Variants of a minibinder against the aNOP56 subunit

The target was the aNOP56 subunit of the C/D box methylation guide ribonucleoprotein complex.

Target sequence: MFYYLKLIEIFMKCYLVTTFIGVFALDENNKIISFKPFPKDPEKISEKIKSEKIIKEEAELIEELKKKGFDDFVFSVQREGVKFEKENKAENFVRENFSNLALQYKFVESQAELNQLLTKVGIELAKEKIKKAVERDKLVIQAINAVDEINKCLNIFIERLREWYSLHFPEMDRIVKDHEKFAKIVKEFGSRDRIKELKDFAEKSMGAELKEEDIKIIQELSSQIVNLYSLKEKIEKYLEKVLKEIAPNLTELLGATLTAKLIAKAGGLEKLARMTSSTIQLLGAEKALFKYLHGKGKLPKHGLIFMSSYVQKVPEKYRGKVARALASKLSMAAKIDCYSKENRSEKIKKELEERIKEILSKK

Starting binder sequence: DEEEEAFLALENAEDKTFELEEEYKGWHIFVFRVLLEDGSIRFVAEGHHEKEENPFLVMADSAEEALEKARERLDS

Here is the predicted structure of the unmutated complex.
């Protein structure tokens, strides 16, 4: 009685192992029960590998094996609504025998054919990784261009604010050198007599006494300038977040702002990734390079990467060699960020710093 | 030599497209399809490593062959 009931309650477990050639169904003893091949089309294979939903071949195997008494299915790949076990024993068995299984099931006629197919599938998978990164790098380009445009607007507006407010409190223009602080003080206090930190200068000021309505309109301009500084900061934080996601290796070497400027100047992350280190070294020096090529100037030593702390921290006589070393690491970092999606920033940074130390020791 | 030819092909290509990437023995190998000035198509594998200032370059007539040449260079 108990043996009979116990036998009825036992569920048969099946592993579904999705590979580049199709889906294998294995029992708990690694016996292959069934196989559903993929079409021999690298594009279709890549779509099945990357799917978030159960694919046709997996669904067909589940239906087939349910008729054979299997009702507990474990996937080797993550799909919506499935039991998933990473690196399960069935997956490992199939991986260890993959080439033999591809030949045994006549998916390919030779190892050479299998290798060609796997290379083509790898090409299609790489295209999908690049496509996702390219979408977000366009957002990075827009954001850094907006920051540059905000900076230009701020330069114009702060000059107007300083001139306008100097009719009332000219002494403040020379005392408060920081533009953002200047705008914040005018916004918050308005009249010079309300600025307690500058009380002595306000009492002795050679500026005019302005009506409250005159001060208020100046404060309106100051308020918009403060808002632009705040917006700039928010966009810069957005850039840091996005770039740590899509370009962590570049960002570790240059920080978010310079990375964004490089990507924008290249016209995209993939365009940057295709560049040689020599091209990256001079990126942003196009006017000087144009003049040199037409006989009107000297060959530029470096472009945007000149603003890197690595280049700025060394004496001028070493900056050319340091910029070259930095450009070499940026070339590698850009390719890894674009194509590999791996974070190797600590290793790359360590080797750059060791190279800089070597450069500085050679006199 | 063959590496200098690969470098010039990458610099002077009329079109250059990414084919695949592979990590091998700590190296990152990037394979590009290159359309040369004479209209021929070649494939260049670039091998990058953190300890090396310059990548190594190999050229072949297919992405598979370029990748295998890169692996063979690293095996030797």
């Amino acid at each position: 009685m108990f043996y009979y009931l116990k036998l009825i309650e036992i569920f048969m477990k099946c592993y579904l192992v999705t590979t580049f050639i199709g889906v294998f169904a294995l029992d708990e003893n690694n016996k292959i029960i069934s196989f559903k091949p993929f079409p021999k089309d690298p594009e279709k294979i890549s779509e099945k590998i990357k799917s978030e939903k159960i694919i046709k071949e997996e669904a067909e195997l589940i239906e087939e094996l349910k008729k054979k008494g299997f009702d507990d299915f474990v996937f080797s790949v993550q799909r919506e609504g499935v039991k998933f076990e990473k690196e399960n024993k069935a997956e490992n068995f199939v991986r260890e025998n993959f080439s033999n299984l591809a030949l045994q099931y006549k998916f390919v006629e030779s190892q050479a054919e299998l290798n060609q197919l796997l290379t083509k599938v790898g090409i299609e998978l790489a295209k999908e990784k690049i496509k996702k990164a390219v979408e977000r790098d366009k957002l990075v380009i827009q954001a850094i261009n907006a920051v540059d445009e905000i900076n230009k607007c701020l330069n114009i507006f702060i000059e107007r604010l300083r001139e306008w407010y100097s009719l009332h409190f000219p002494e403040m223009d020379r005392i408060v050198k920081d533009h953002e602080k200047f705008a914040k003080i005018v916004k918050e206090f308005g009249s010079r007599d309300r600025i307690k930190e500058l009380k002595d200068f306000a009492e002795k000021s050679m500026g005019a006494e302005l009506k409250e309505e005159d001060i208020k309109i100046i404060q309106e301009l100051s308020s918009q300038i403060v808002n632009l500084y705040s917006l700039k900061e928010k966009i810069e934080k957005y850039l840091e977040k996005v770039l740590k996601e899509i370009a962590p290796n570049l960002t570790e070497l240059l920080g978010a702002t310079l990375t964004a400027k490089l990507i924008a100047k290249a016209g995209g992350l993939e365009k940057l990734a295709r560049m040689t280190s020599s091209t990256i070294q001079l990126l942003g020096a196009e006017k000087a390079l144009f003049k040199y090529l037409h006989g009107k100037g000297k060959l530029p030593k470096h472009g945007l990467i000149f603003m890197s702390s690595y280049v700025q921290k060394v004496p001028e006589k070493y900056r050319g060699k340091v910029a070259r070393a930095l450009a070499s690491k940026l070339s590698m970092a850009a390719k890894i960020d674009c194509y590999s999606k791996e974070n190797r920033s600590e290793k790359i940074k360590k080797e750059l710093e060791e190279r800089i130390k070597e450069i500085l020791s050679k006199k | 030599d063959e590496e200098e030819e690969a470098f010039l092909a990458l610099e002077n290509a009329e079109d250059k497209t990414f084919e695949l990437e592979e990590e091998y023995k700590g190296w990152h190998i990037f394979v590009f399809r290159v359309l040369l000035e004479d209209g021929s198509i070649r494939f260049v594998a670039e091998g990058h490593h953190e300890k090396e200032e310059n990548p190594f370059l190999v050229m072949a007539d297919s992405a598979e062959e370029a990748l295998e040449k890169a692996r063979e260079r690293l095996d030797s």

All structures and binding outcomes here were computational predictions, and none was measured.

1. The first round introduced Glu21Gln in the binder's first strand, and predicted affinity increased. Both side chains lay against target Ser340 and hydrogen-bonded to it, while elsewhere binder Glu50 gained a salt bridge to target Lys347. Position 21 apparently needed no charge, although its local contacts did not explain the gain. This variant became the baseline, the design on which further mutations were made.

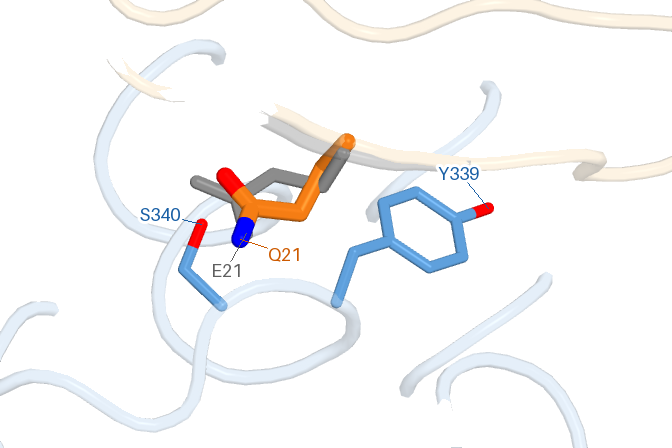
Glu21Gln beside target Tyr339 and Ser340, with the old side chain in gray, the new one in orange and target residues in blue. Each close-up shows one of several predicted models, with close polar atoms joined by dashes; the description keeps to bonds found in a majority of the models.

2. Glu50Asp and Lys51Gln, made together in a binder loop, were predicted to impair binding severely. Glu50 had touched target Met332 and Ile348, formed salt bridges with Arg344 and Lys347, and hydrogen-bonded through its backbone to Lys329. Binder Lys51 had rested against target Glu351. The variant had no reliable bound arrangement, and neither mutation could be blamed alone. Both were dropped.

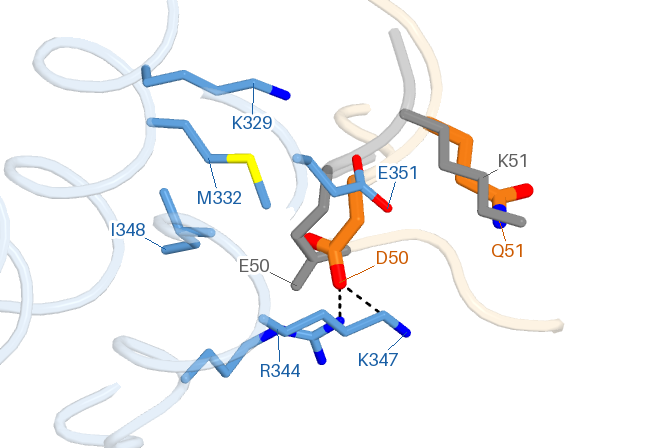
Glu50Asp and Lys51Gln with target Lys329, Met332, Arg344, Lys347, Ile348 and Glu351.

3. For Phe18Trp, in the first strand, the predicted effect was strongly negative. The phenylalanine had nestled against target Ile130 and Tyr339, whereas the tryptophan variant could not be placed with confidence. The larger double ring may have been too bulky for this hydrophobic patch, and the baseline kept Phe18.

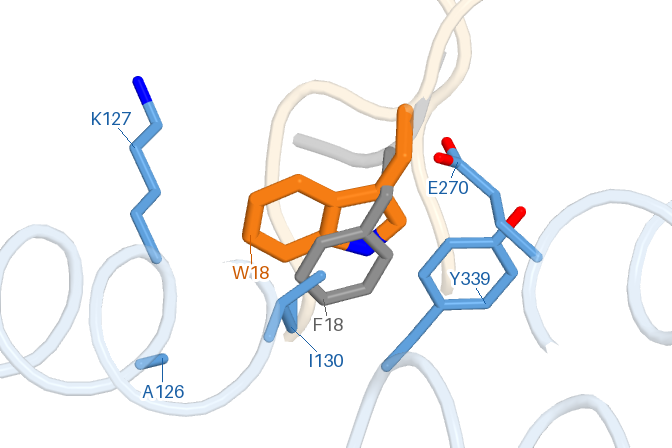
Phe18Trp among target Ala126, Lys127, Ile130, Glu270 and Tyr339.

4. Pairing Leu20Ile in the first strand with Glu50Ala in the loop left predicted affinity about the same. Ile20 kept the contact with target Ile123 and added Thr119. Ala50 gave up both salt bridges but retained the backbone hydrogen bond to target Lys329 and the packing against Met332 and Lys347. The salt bridges thus seemed dispensable, unless Ile20 made up for their loss. Neither mutation was retained.

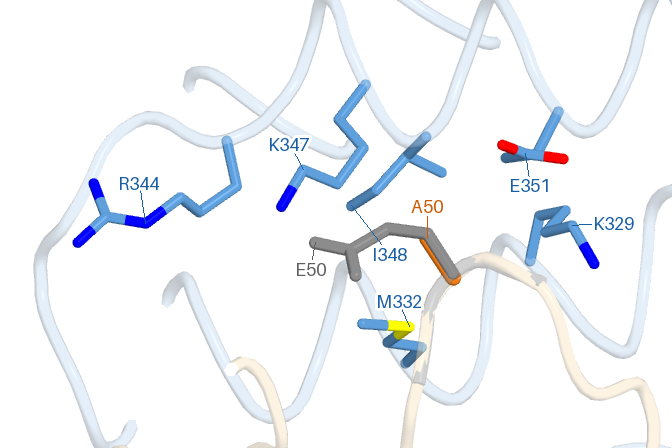
Glu50Ala with target Lys329, Met332, Arg344, Lys347, Ile348 and Glu351.

5. Glu23Lys, a charge reversal in the first strand, was predicted to be harmless but of no clear benefit. The glutamate had paired with target Arg344 while sitting near the like charge of Glu342. The lysine paired with Glu342 instead, plausibly an even trade of one salt bridge for another. The baseline stayed as it was.

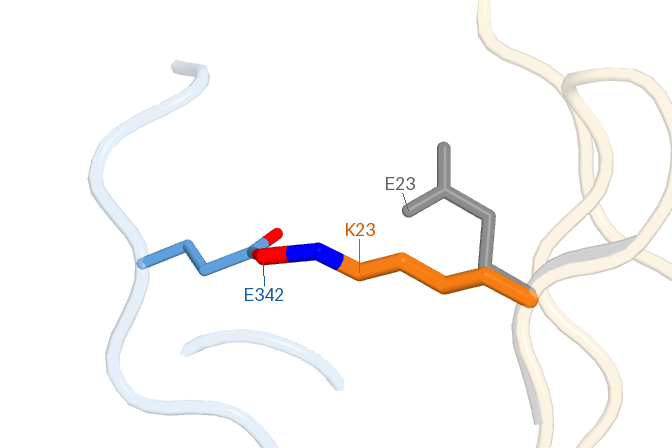
Glu23Lys near target Glu342, with the old binder superimposed on the new pose.

6. His48Glu in the third strand and Glu64His in the second helix were together expected to reduce affinity greatly. His48 had leaned on target Met332 and Lys335, and Glu64 on target Thr119. No dependable model of the new complex emerged. Placing a carboxylate against methionine may have been costly, but the round did not separate the two mutations, and both were discarded.

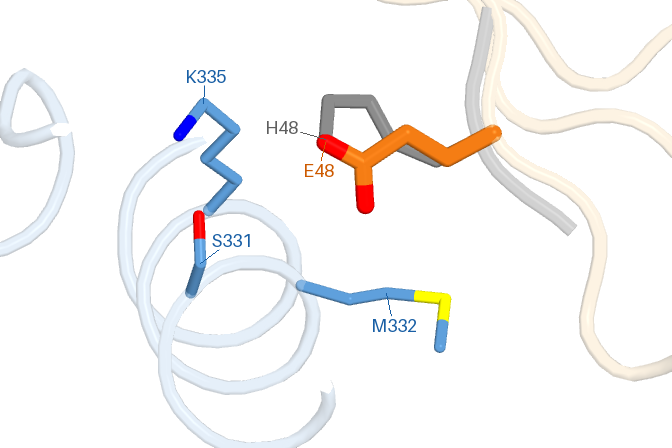
His48Glu near target Ser331, Met332 and Lys335, with the variant superimposed on the earlier design's pose.

7. With Phe18Arg, predicted affinity decreased sharply. A flexible, charged side chain replaced the ring that had met target Ile130 and Tyr339, and the binder's position on the target became uncertain. Taken with the tryptophan result, this suggested that the patch favored a nonpolar group of about phenylalanine's size. Phe18 again stayed.

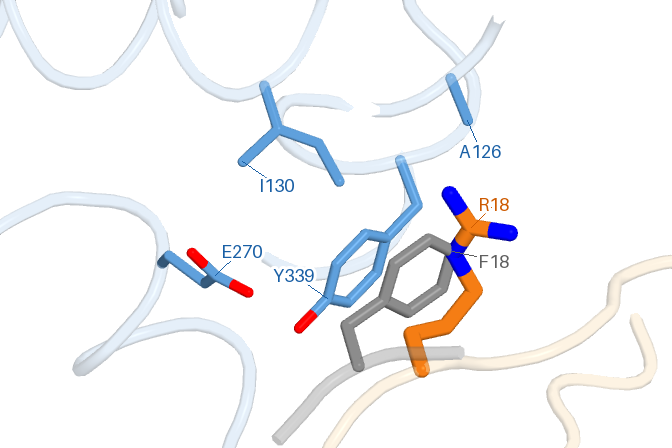
Phe18Arg among target Ala126, Ile130, Glu270 and Tyr339.

8. This round combined Phe30Pro in the second strand with His49Asn in a loop, and the pair was predicted to be very harmful. Phe30 had covered target Lys335, Ile336 and Tyr339, while binder His49 had only grazed target Met332. The variant yielded no trustworthy binding geometry. Proline removes the aromatic ring and a backbone hydrogen-bond donor used in sheets, making it the likelier cause, though it was not tested alone. The pair was set aside.

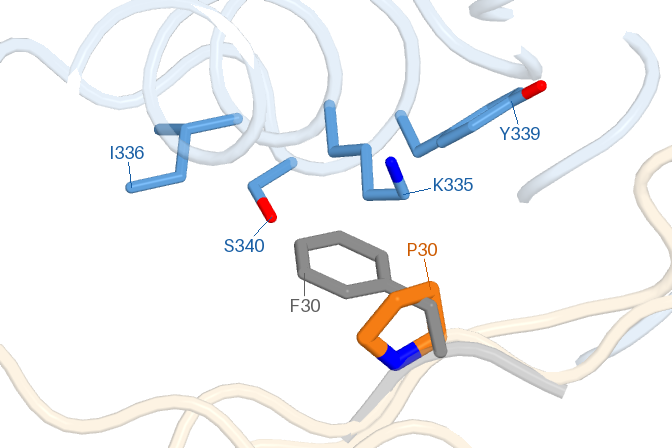
Phe30Pro near target Lys335, Ile336, Tyr339 and Ser340, with the variant overlaid on the earlier design's pose.

9. Leu10Tyr in the first helix, together with Glu23Lys, was predicted to improve binding. Leu10 had made no consistent contact, but the tyrosine reached target Arg274 and Thr276 and hydrogen-bonded to the Arg274 backbone. Nearby, binder Phe7 gained packing against target Thr276, and binder Glu11 a hydrogen bond to target Thr279. Lys23 again paired with target Glu342. Because Glu23Lys alone had been neutral on the same baseline, the tyrosine, with its longer reach and hydroxyl group, probably supplied the gain. Both mutations entered the baseline.

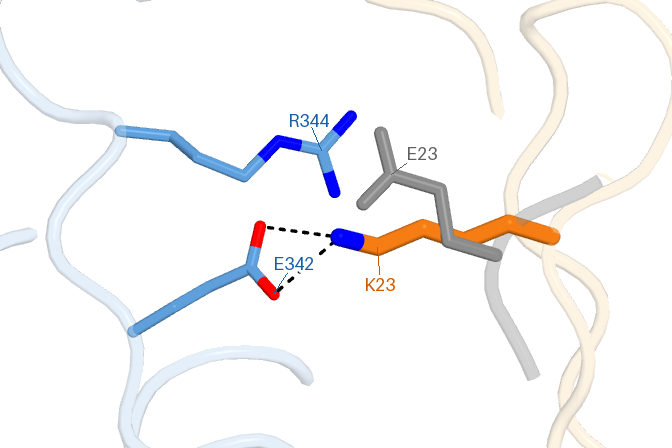
Glu23Lys with target Glu342 and Arg344.

10. In the fourth strand, Leu57Tyr was expected to enhance affinity. The leucine had lacked any lasting contact, and the tyrosine merely brushed target Thr276. Elsewhere, binder Glu46 gained packing against target Lys335, and binder Asn54 a hydrogen bond to target Arg324. The benefit may therefore have been indirect, since the new ring's own contact explained little. Tyr57 was carried forward.

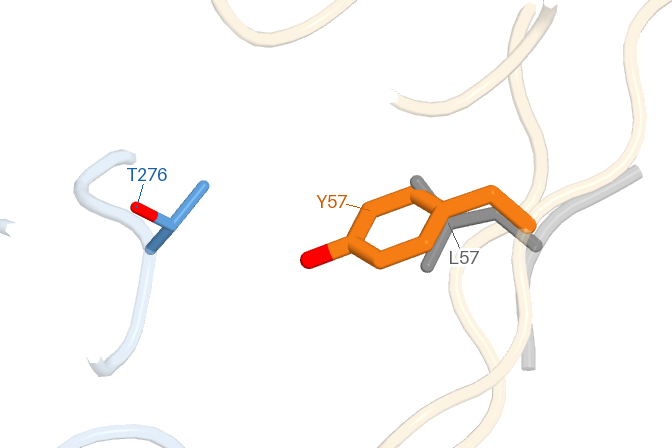
Leu57Tyr with target Thr276.

11. Phe32Gln, in the second strand, had a large negative predicted effect. The ring had lain against target Lys335 and Tyr339, and the glutamine replaced that packing with a hydrogen bond to Tyr339. A polar link was apparently a poor substitute for a broad surface against the tyrosine ring and the lysine's hydrocarbon stem. The baseline kept Phe32.

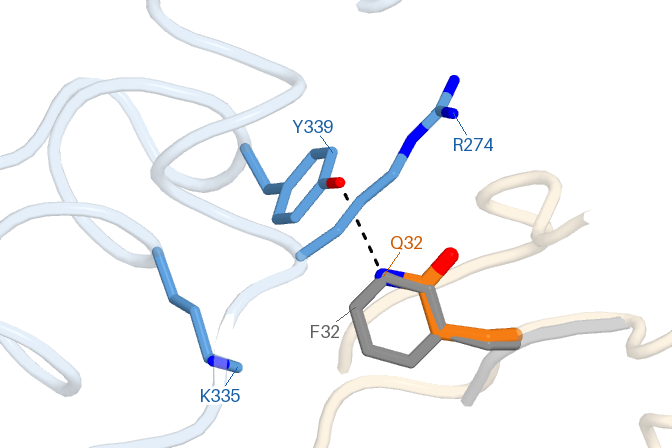
Phe32Gln with target Arg274, Lys335 and Tyr339.

12. The third-strand mutation Glu46Phe was predicted to impair binding greatly. The glutamate had both packed against target Lys335 and formed a salt bridge with it. With phenylalanine, the complex could not be modelled reliably. Loss of the lysine's charge partner, added bulk, or both may have been responsible, and the mutation was rejected.

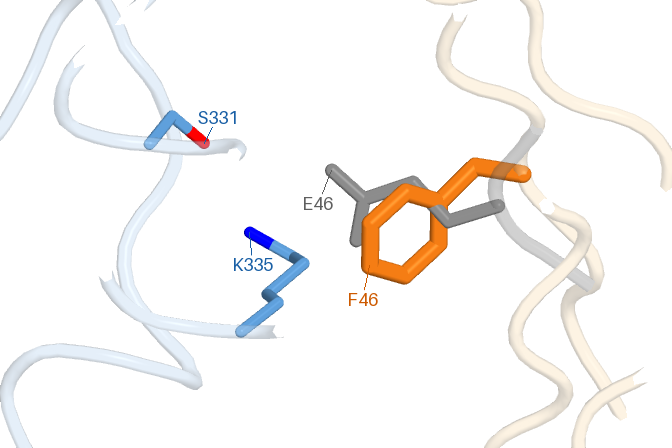
Glu46Phe with target Ser331 and Lys335.

13. When His48Trp was made in the same strand, predicted affinity decreased. Histidine had touched target Ser331, Met332 and Lys335; tryptophan kept the first two but exchanged Lys335 for Ser328. Binder His28 also lost its hydrogen bond to target Arg344, and binder Phe7 its contact with target Thr276. The larger ring may have nudged the binder out of its preferred seating. His48 remained.

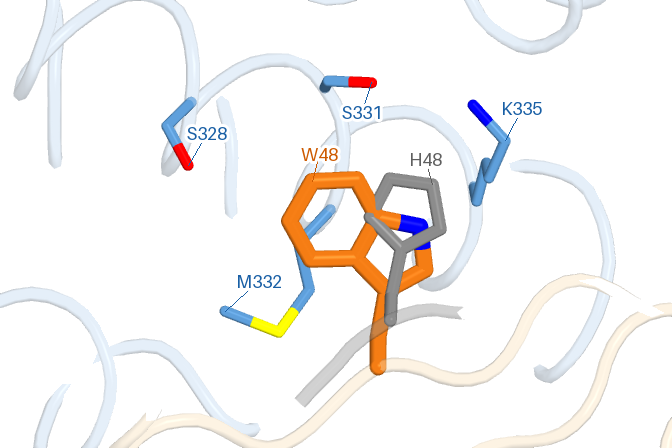
His48Trp with target Ser328, Ser331, Met332 and Lys335.

14. Lys16Glu, in the first strand, was predicted to be highly harmful. Either residue lay against target Arg274 and hydrogen-bonded to it through the binder backbone. Despite its opposite charge, the glutamate formed no salt bridge with that arginine, and neighboring binder Asp15 lost the one it had. Adjacent acids may have disturbed the local arrangement, though the contacts at position 16 did not themselves explain the decline. The mutation was not kept.

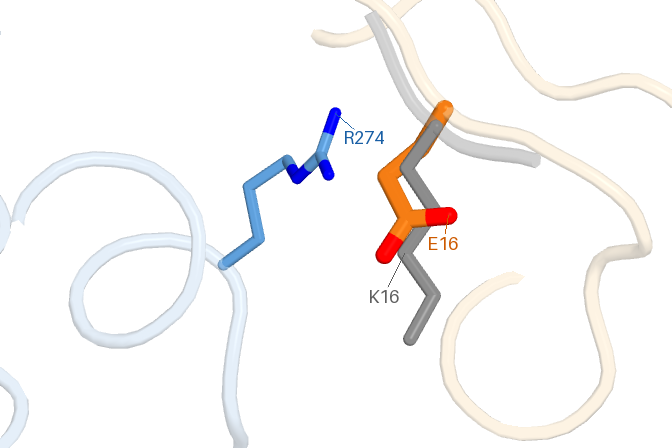
Lys16Glu with target Arg274.

The best design overall was the baseline from round 10, carrying Leu10Tyr, Glu21Gln, Glu23Lys and Leu57Tyr. It was predicted to bind far better than the starting design, and its interface was modelled with confidence.

Final binder sequence: DEEEEAFLAYENAEDKTFELQEKYKGWHIFVFRVLLEDGSIRFVAEGHHEKEENPFYVMADSAEEALEKARERLDS

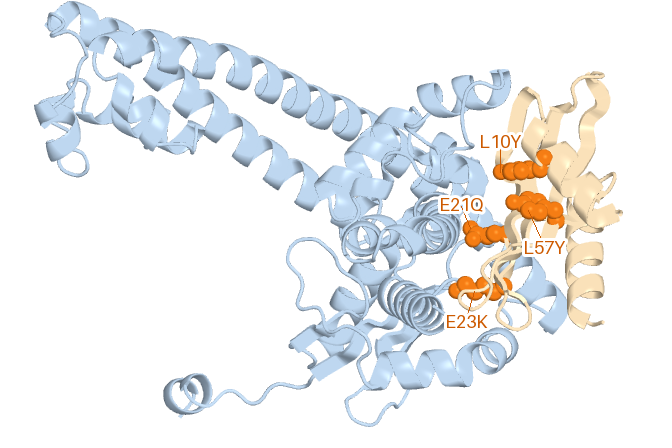
The whole final complex, with the target in pale blue, the binder in pale orange and side chains that differ from the start as orange spheres.

The predictions favored a binder sheet presenting phenylalanines at 18, 30 and 32 to the target surface formed by Ile130, Lys335 and Tyr339. Beside them, they favored an acid at binder position 46 to pair with target Lys335, and a compact histidine at 48 against target Met332. Near target Arg274 and Thr276, the preferred binder had tyrosines at 10 and 57 and kept Lys16 next to the salt-bridging Asp15.

Elsewhere on the binder, neutral glutamine was preferred to glutamate at 21, and position 23 accepted either charge. The loop from 50 to 54 supplied backbone hydrogen bonds and charge pairs, including binder Glu53 with target Arg324 and Arg355, although alanine was tolerated at 50 alongside Leu20Ile.

The predictions argued against tryptophan at 18 or 48, charged or polar replacements for the phenylalanines at 18 and 32, an aromatic ring at 46 and an acid at 16. Proline at 30, glutamate at 48 and the Asp50 and Gln51 combination were also disfavored, though only on the evidence of paired mutations.